# Shaping a minibinder against carboxymuconolactone decarboxylase

The binder covers a mostly helical surface near the N-terminus of carboxymuconolactone decarboxylase, where small nonpolar patches lie among acidic side chains and arginines. It is an 87-residue minibinder that meets this surface mainly through its third and fourth helices.

Target sequence: MEQDRYELGLQKLAEVDGRGGEEVIAGLRHIAPDLGTYIIEFAFGDIYCREGLTLPERELITLSSLLTAGGCEPQLEVHIHGALNVGIPPRKVIETFIQCIPYTGFPKVLNAVGVAKKVFADRDINLENSQE

Starting binder sequence: GADVAGMSPDERRKYRIKELLVEFANAPDGLDEPLLDELVAAAREHYGPDVFDETKRRRLRTEAEISREYYGPMDLDDAELVLDMLA

Predicted starting complex, target first:
Amino acid sequence: MEQDRYELGLQKLAEVDGRGGEEVIAGLRHIAPDLGTYIIEFAFGDIYCREGLTLPERELITLSSLLTAGGCEPQLEVHIHGALNVGIPPRKVIETFIQCIPYTGFPKVLNAVGVAKKVFADRDINLENSQE
Amino acid sequence: GADVAGMSPDERRKYRIKELLVEFANAPDGLDEPLLDELVAAAREHYGPDVFDETKRRRLRTEAEISREYYGPMDLDDAELVLDMLA
């Protein structure tokens, strides 16, 4: 029995973005509810539910794409939480951003690191103490 | 208690929906259909039956399942978030 795209999307949204993703959807309720539906069904129900990549792999690609586009810091914040939720270590998030420098340059990467600092602070993550 | 006594009728209806959602999501023996029926009836009274149709009933059940699987016990702030997302 197949679940509908919305139900699959809700489950995947929770698994990846967690409460932060749900807050984005709730924030759209009274201004652009259809946009929330597109996010749930298409982004999470369809794309994130495809086989061929693991959720951690998908989150690394998502982080890199948002960083490279620039001007997406709110979405990057949600997806740094998403990366941590699916088991990506905080230091690997930073390594992913550094990997982008040769192709994106320093300013966008520095902006992304700034967002990561906020997320790590919100989660009480200290990289100096996380090295063993 | 005192917080309920200071509410408008509209705020009281939404508070009751949140309490029912918390009770439904946290039920110790699993999700309880009579509680969902009561929750949906309260939601339909507040939001209207056109807004809270059978699709929304199904989505409420899914959110309760998500809360149990990913988030642990639901509180009133969680319930408000779910209602803001779905209603």
């Amino acid at each position: 029995m197949e679940q509908d795209r919305y139900e699959l999307g809700l489950q995947k949204l929770a698994e990846v973005d967690g409460r932060g993703g749900e807050e984005v959807i709730a924030g759209l309720r009274h201004i652009a509810p259809d946009l929330g539906t597109y996010i749930i069904e298409f982004a999470f129900g369809d794309i994130y539910c495809r086989e061929g990549l693991t959720l951690p792999e998908r989150e690394l690609i998502t982080l890199s794409s948002l960083l490279t586009a620039g001007g997406c810091e709110p979405q990057l914040e949600v997806h740094i939480h998403g990366a941590l939720n699916v088991g990506i270590p905080p230091r690997k998030v930073i390594e992913t951003f550094i990997q982008c420098i040769p192709y994106t340059g320093f300013p966008k990467v520095l902006n992304a690191v700034g967002v990561a600092k906020k997320v790590f602070a919100d989660r009480d993550i200290n990289l100096e103490n996380s090295q063993e | 208690g005192a917080d309920v006594a200071g509410m408008s009728p509209d705020e009281r209806r939404k508070y009751r929906i949140k309490e029912l959602l918390v009770e439904f999501a946290n039920a110790p023996d699993g999700l309880d259909e009579p509680l969902l029926d009561e929750l949906v009836a309260a939601a339909r009274e507040h939001y209207g039956p056109d807004v809270f149709d059978e699709t929304k009933r199904r989505r409420l059940r899914t959110e309760a399942e998500i809360s149990r699987e990913y988030y642990g016990p639901m509180d009133l702030d969680d319930a408000e978030l779910v209602l803001d997302m779905l209603a």

All structures and outcomes here are computed, not measured. Each mutant is compared with the baseline, meaning the best design so far.

## The helical contact face and a site away from it

Q: Is M85L predicted to make this binder a weaker binder of the target?

A: Yes, far weaker. The binder's Met85, in helix 4, rests against target Leu10, Glu22, Ile25 and Ala26. With leucine, the complex cannot be modelled reliably. Both side chains are nonpolar, so the site may need methionine's flexible, unbranched shape.

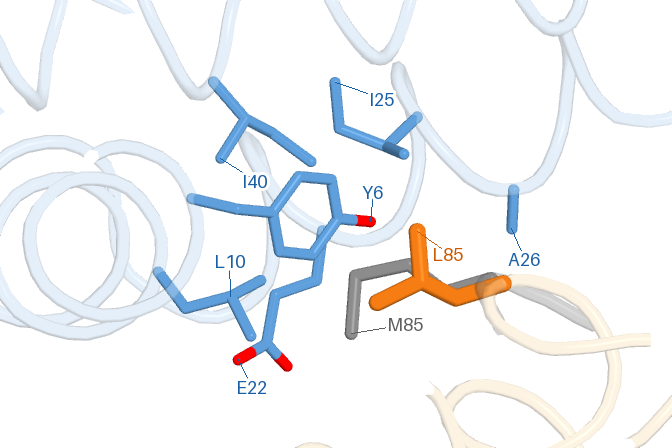
M85L laid onto the baseline's pose, with the old side chain gray, the new one orange and target residues including Leu10, Glu22, Ile25 and Ala26 blue. The close-ups each come from a single predicted structure, whose polar contacts are dashed; only those that persist from model to model count as bonds in the text.

Q: Good or bad for predicted binding: S67E?

A: Good. Ser67, in binder helix 3, only grazes target Arg19. Glutamate reaches it and forms a salt bridge, which apparently outweighs the like charge of target Glu22 nearby. Binder Tyr70, Leu81 and Asp84 also gain packing on target Ala14, Arg19 and Ala26, respectively. S67E joins the baseline.

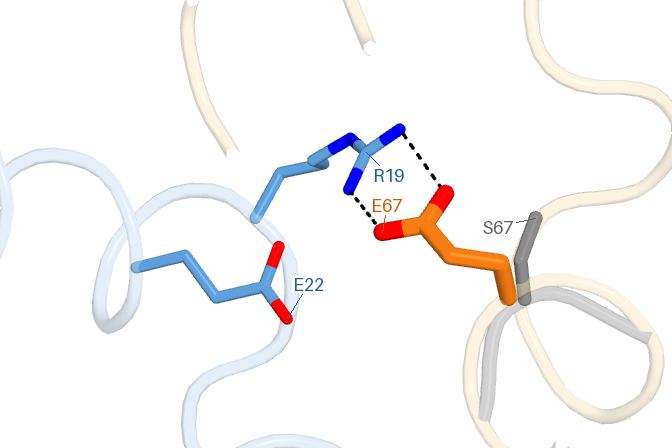
S67E with target Arg19 and Glu22.

Q: Is H46F expected to make the binder stick better to the target?

A: No, binding stays roughly where it was. The position lies in binder helix 2, and neither histidine nor phenylalanine makes lasting contact with the target. His46 stays.

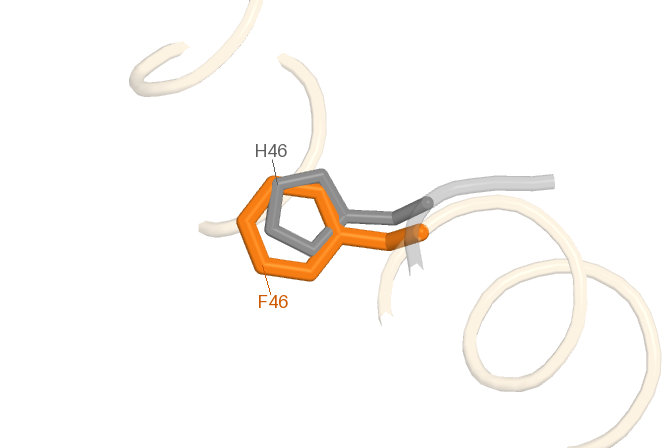
H46F, with no target residue close enough to draw.

Q: How does the Y70I mutant compare with the baseline in predicted affinity?

A: It outperforms the baseline. Tyrosine and isoleucine at this helix 3 position both pack against target Ala14 and Glu15, so the compact side chain may simply fit better. Next door, binder Tyr71 gains a hydrogen bond to target Glu22, although binder Leu81 loses its packing on Arg19. Y70I is carried forward alongside S67E.

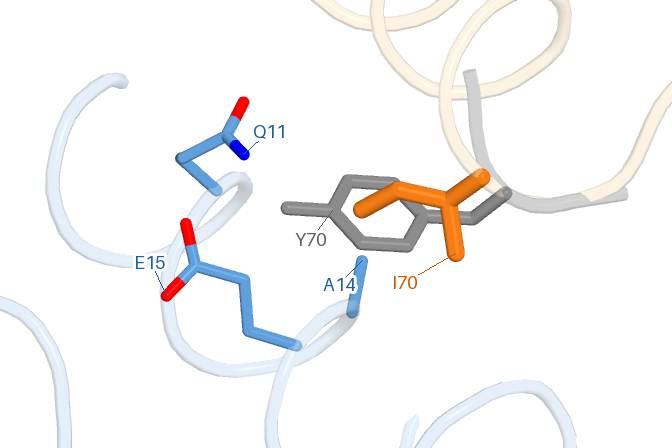
Y70I with target Gln11, Ala14 and Glu15.

Q: With Ile70 now in place, does H46F weaken predicted binding?

A: No, it is essentially unchanged. Position 46 again has no steady partner on the target. A hydrogen bond from the backbone of binder Leu83 to target Arg29 disappears, at no evident cost. The baseline keeps histidine.

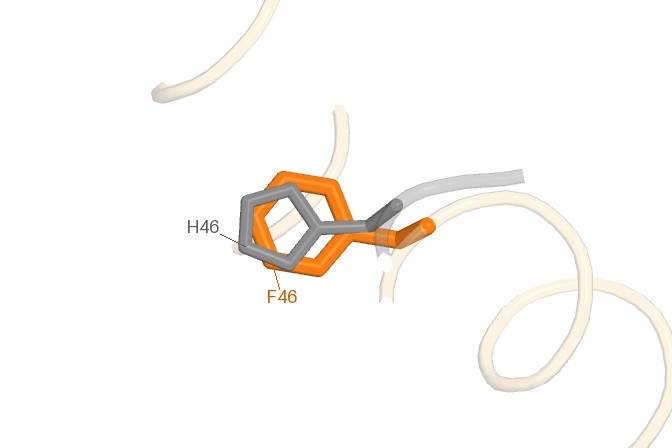
H46F in the Ile70 design, with no target residue near enough to show.

## Helix 3, from target Glu7 to Glu22

Q: Is E63D good or bad for modelled binding?

A: Very bad. The binder's Glu63 sits close to target Glu22, acid against acid, and with aspartate no dependable bound arrangement emerges. Aspartate keeps the unfavorable charge, holds it on a shorter arm and generally suits helices less well. These may contribute, but the contacts do not explain so large a loss.

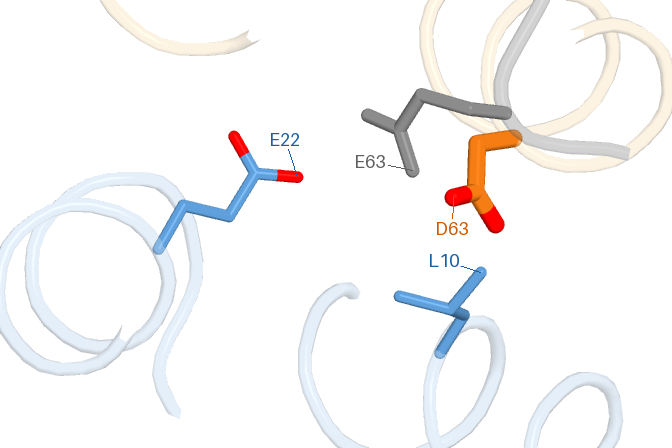
E63D laid onto the baseline's pose, with target Leu10 and Glu22.

Q: Does R58S tighten the binder's predicted hold on the target?

A: No, it stays about the same. Binder Arg58 forms a salt bridge with target Glu7, and serine makes a hydrogen bond to the same residue, while the link from binder Leu83 to target Arg29 drops out. A small polar group seems to serve about as well as a charge here. Arg58 is retained.

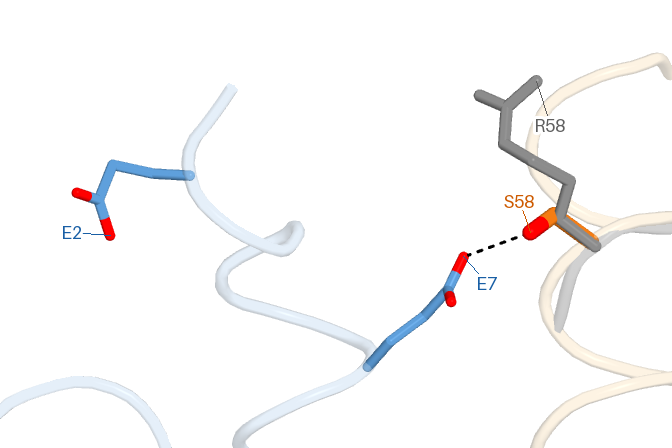
R58S with target Glu2 and Glu7.

Q: Where does Y71R stand against the baseline in computed affinity?

A: It falls far short. Binder Tyr71 lies against target Ala14, Gly18, Arg19 and Glu22, hydrogen bonding to the backbone of Gly18 and Arg19 as well as to Glu22. The arginine mutant has no convincing docked position. Arginine probably cannot reproduce the ring's broad packing, and it would bring positive charge close to Arg19.

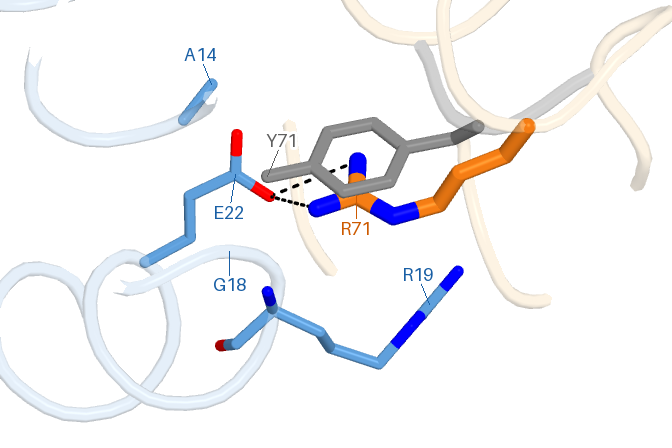
Y71R with target Ala14, Gly18, Arg19 and Glu22.

Q: Is the binder expected to be weaker with I70Q?

A: Yes, weaker. Glutamine gives up the packing of Ile70 on target Ala14 and Glu15 for a hydrogen bond to the Ala14 backbone. Binder Leu81 regains target Arg19, but Tyr71 and Leu83 lose their hydrogen bonds to target Gly18 and Arg29. Nonpolar contact appears to be worth more here than the new polar bond.

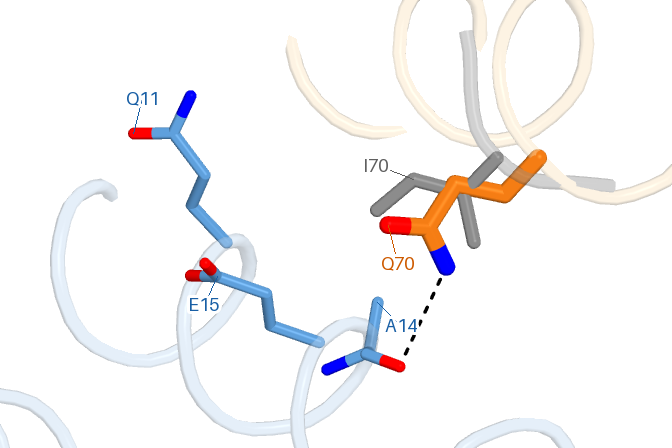
I70Q with target Gln11, Ala14 and Glu15.

Q: Good or bad for computed binding: E67Y?

A: Bad. The salt bridge from binder Glu67 to target Arg19 goes, and tyrosine merely brushes Arg19 and Glu22. Nearby contacts reshuffle: binder Thr62 and Ile66 gain packing on target Leu10 and Ala14, while Ile70 and Asp78 lose theirs on target Glu15 and Arg19. The gains do not seem to make up for the missing charge pair.

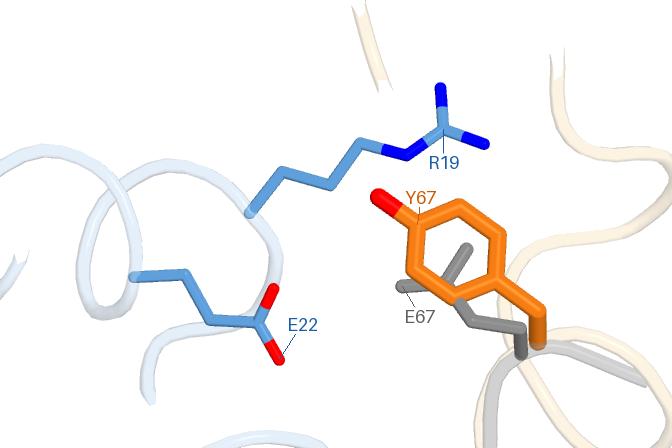
E67Y with target Arg19 and Glu22.

Q: Would E67M be expected to help the binder stick?

A: No, it makes binding much worse. Methionine is long and flexible like glutamate but uncharged, and it hardly meets target Arg19 or Glu22. Binder Met85 and Leu86 also come away from target Leu10. Taken with serine and tyrosine, this suggests that the acid is what makes position 67 useful.

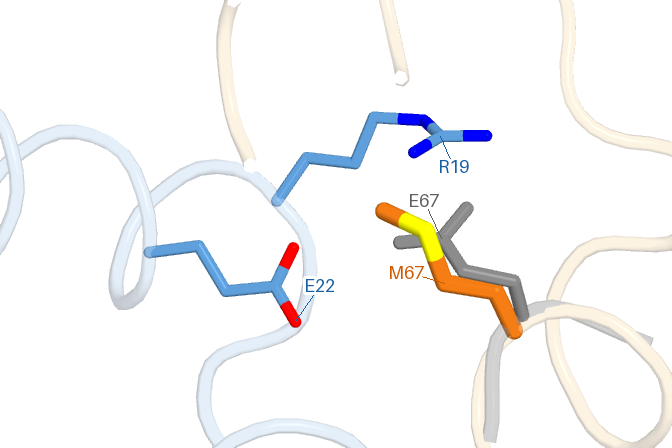
E67M with target Arg19 and Glu22.

## The binder's C-terminal end and the facing side of helix 3

Q: How does the predicted affinity of M85I compare with the baseline's?

A: It falls short. Isoleucine keeps the contacts of Met85 with target Glu22, Ile25 and Ala26 but misses Leu10, and a new salt bridge from binder Arg59 to target Asp4 does not offset the change. As with leucine, a shorter, branched side chain appears to fit less well than methionine.

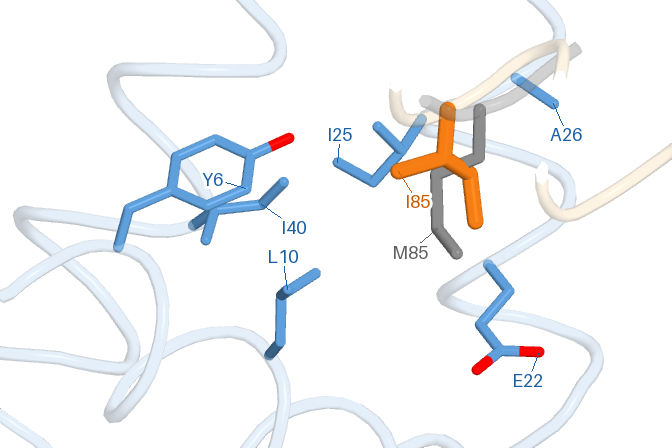
M85I with target residues including Leu10, Glu22, Ile25 and Ala26.

Q: Does A87D leave the binder with weaker predicted binding?

A: Yes, much weaker. The binder's terminal Ala87 only skims target Arg29. Aspartate packs against that arginine but forms no salt bridge. Binder Arg58 gains packing on target Glu7, while Leu86 loses both Tyr6 and Leu10 of the target. The added charge may draw the tail away from those nonpolar partners.

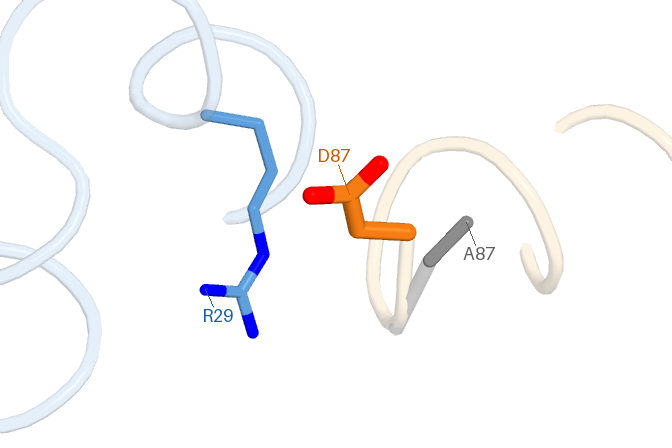
A87D with target Arg29.

Q: Do the predictions count Y71D as good or bad for binding?

A: Very bad. No trustworthy complex is obtained. Aspartate might seem a match for target Arg19, but it is probably too short to replace the packing and hydrogen bonds of Tyr71 between Ala14 and Glu22, and it shares the charge of Glu22. Since arginine also fares badly, losing tyrosine is the likely common cause.

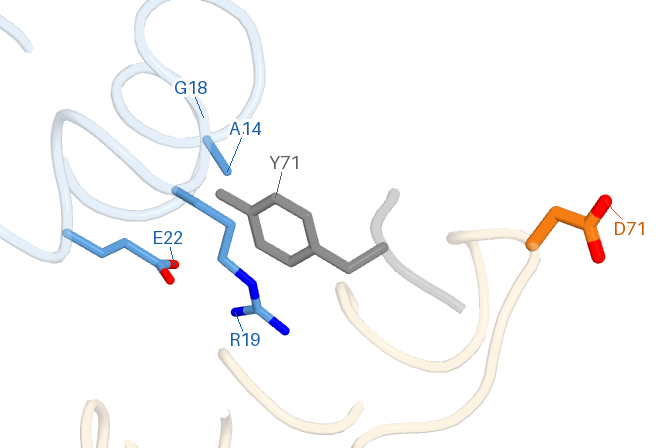
Y71D laid onto the baseline's pose, with target Ala14, Gly18, Arg19 and Glu22.

Q: Does I66L make the binder stick better in the modelling?

A: No, far worse. Binder Ile66, in helix 3, nestles against target Leu10 and Gln11, whereas the leucine mutant cannot be placed with confidence. The two side chains are isomers that differ in where they branch, so exact shape probably matters at this spot.

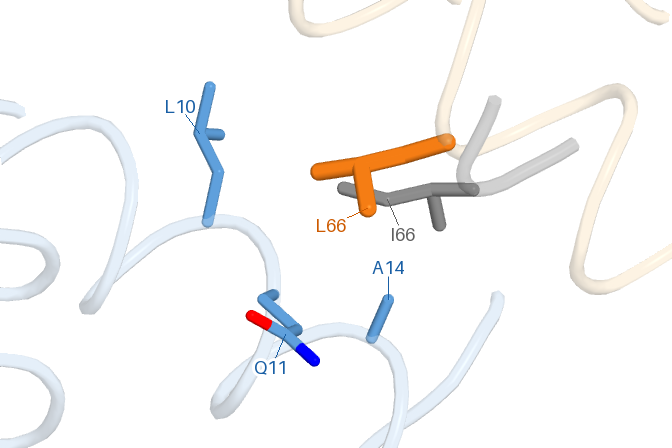
I66L laid onto the baseline's pose, with target Leu10, Gln11 and Ala14.

Q: How does R59F measure up to the baseline in expected affinity?

A: It falls short. Phenylalanine packs on target Tyr6, as binder Arg59 does. Elsewhere, some hydrogen bonds form and others break, binder Met85 loses target Leu10, and binder Lys56 comes near the like-charged target Arg29. Arginine may better suit a site near target Asp4 and Glu7, though the contacts single out no cause.

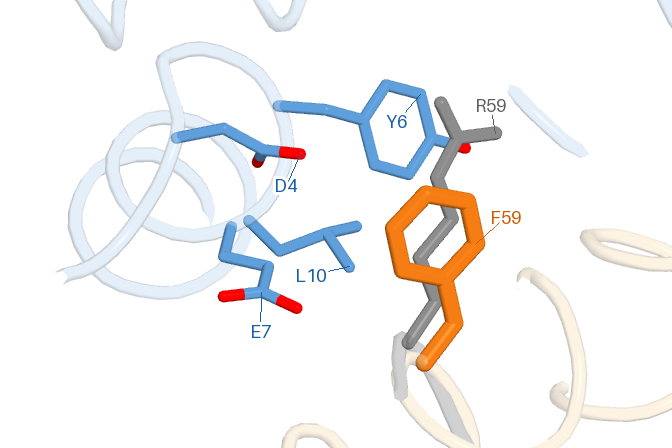
R59F with target Asp4, Tyr6, Glu7 and Leu10.

## Around target Gln11, Glu22 and Glu23

Q: Is E69Q predicted to weaken binding?

A: No, binding is about the same. Glutamate and glutamine at this helix 3 position both make only glancing contact with target Gln11, so the charge seems to matter little. The backbone bond from binder Leu83 to target Arg29 is again lost without apparent harm. Glu69 stays.

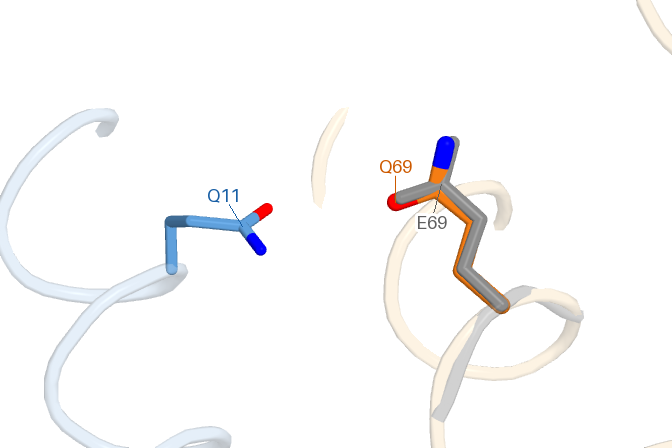
E69Q with target Gln11.

Q: Good or bad for predicted binding: E63K?

A: Good. Lysine turns the like-charge pairing of binder Glu63 and target Glu22 into a salt bridge, which seems to outweigh its closeness to target Arg19. Binder Glu69 gains a hydrogen bond to target Gln11 and Leu81 returns to Arg19, while Tyr71 loses its bond to Gly18 and Met85 its packing on Leu10. E63K enters the baseline.

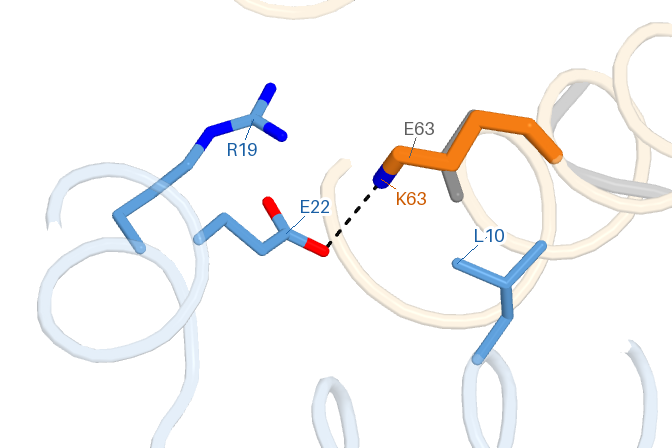
E63K with target Leu10, Arg19 and Glu22.

Q: Is L81K expected to improve the binder's grip on the target?

A: No, it makes binding far worse. Leu81, in binder helix 4, packs across target Arg19, Glu22 and Glu23. Lysine makes a salt bridge with Glu23 but keeps packing only there, and binder Glu69 loses its bond to target Gln11. The new charge pair appears to be a poor trade for leucine's broader cover.

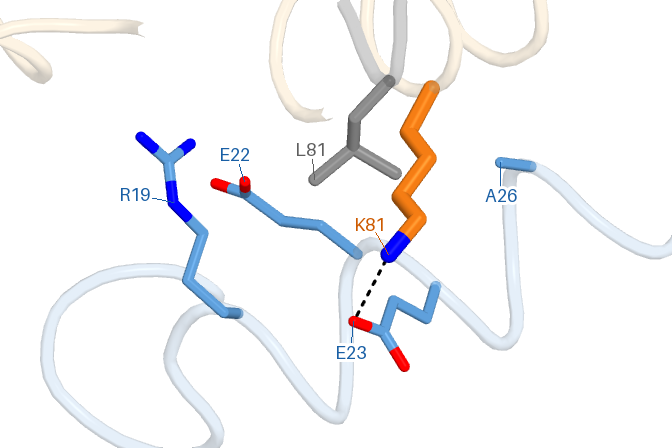
L81K with target Arg19, Glu22, Glu23 and Ala26.

## The interface as a whole

The best design carries E63K+S67E+Y70I. It has a confidently modelled interface and is predicted to bind far better than the starting design.

Final binder sequence: GADVAGMSPDERRKYRIKELLVEFANAPDGLDEPLLDELVAAAREHYGPDVFDETKRRRLRTKAEIEREIYGPMDLDDAELVLDMLA

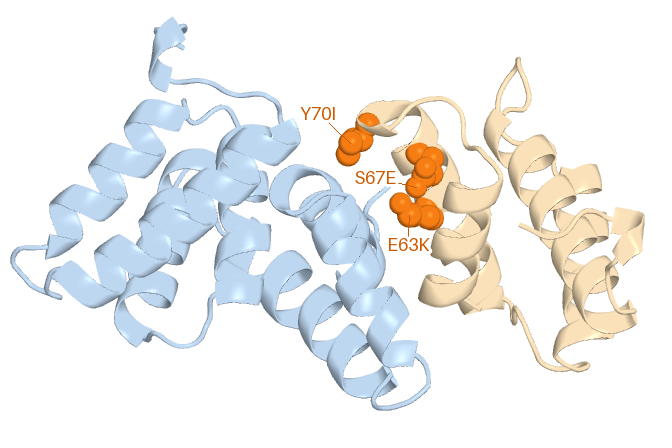
The whole final complex, with the target pale blue, the binder pale orange and the side chains that differ from the start as orange spheres.

Q: What does this target want from a binder?

A: The predictions favor complementary charges for the target's Arg19 and Glu22, supplied by an acid at binder position 67 and a lysine at 63. Around them they favor well-fitted packing: isoleucine at 66 against target Leu10 and Gln11, isoleucine at 70 over Ala14 and Glu15, and tyrosine at 71, which both packs and hydrogen bonds. In helix 4, they favor leucine at 81 across target Arg19, Glu22 and Glu23, and flexible methionine at 85 against Glu22 and Ala26. Arginine is preferred to phenylalanine at 59, while positions 46, 58 and 69 tolerate the replacements tried.

The predictions argue against an acid at 63, a neutral side chain at 67 and an aspartate at 87. They also discourage trading the packing at 70, 71 or 81 for polar or charged groups, and assuming that similar nonpolar side chains are interchangeable at 66 and 85.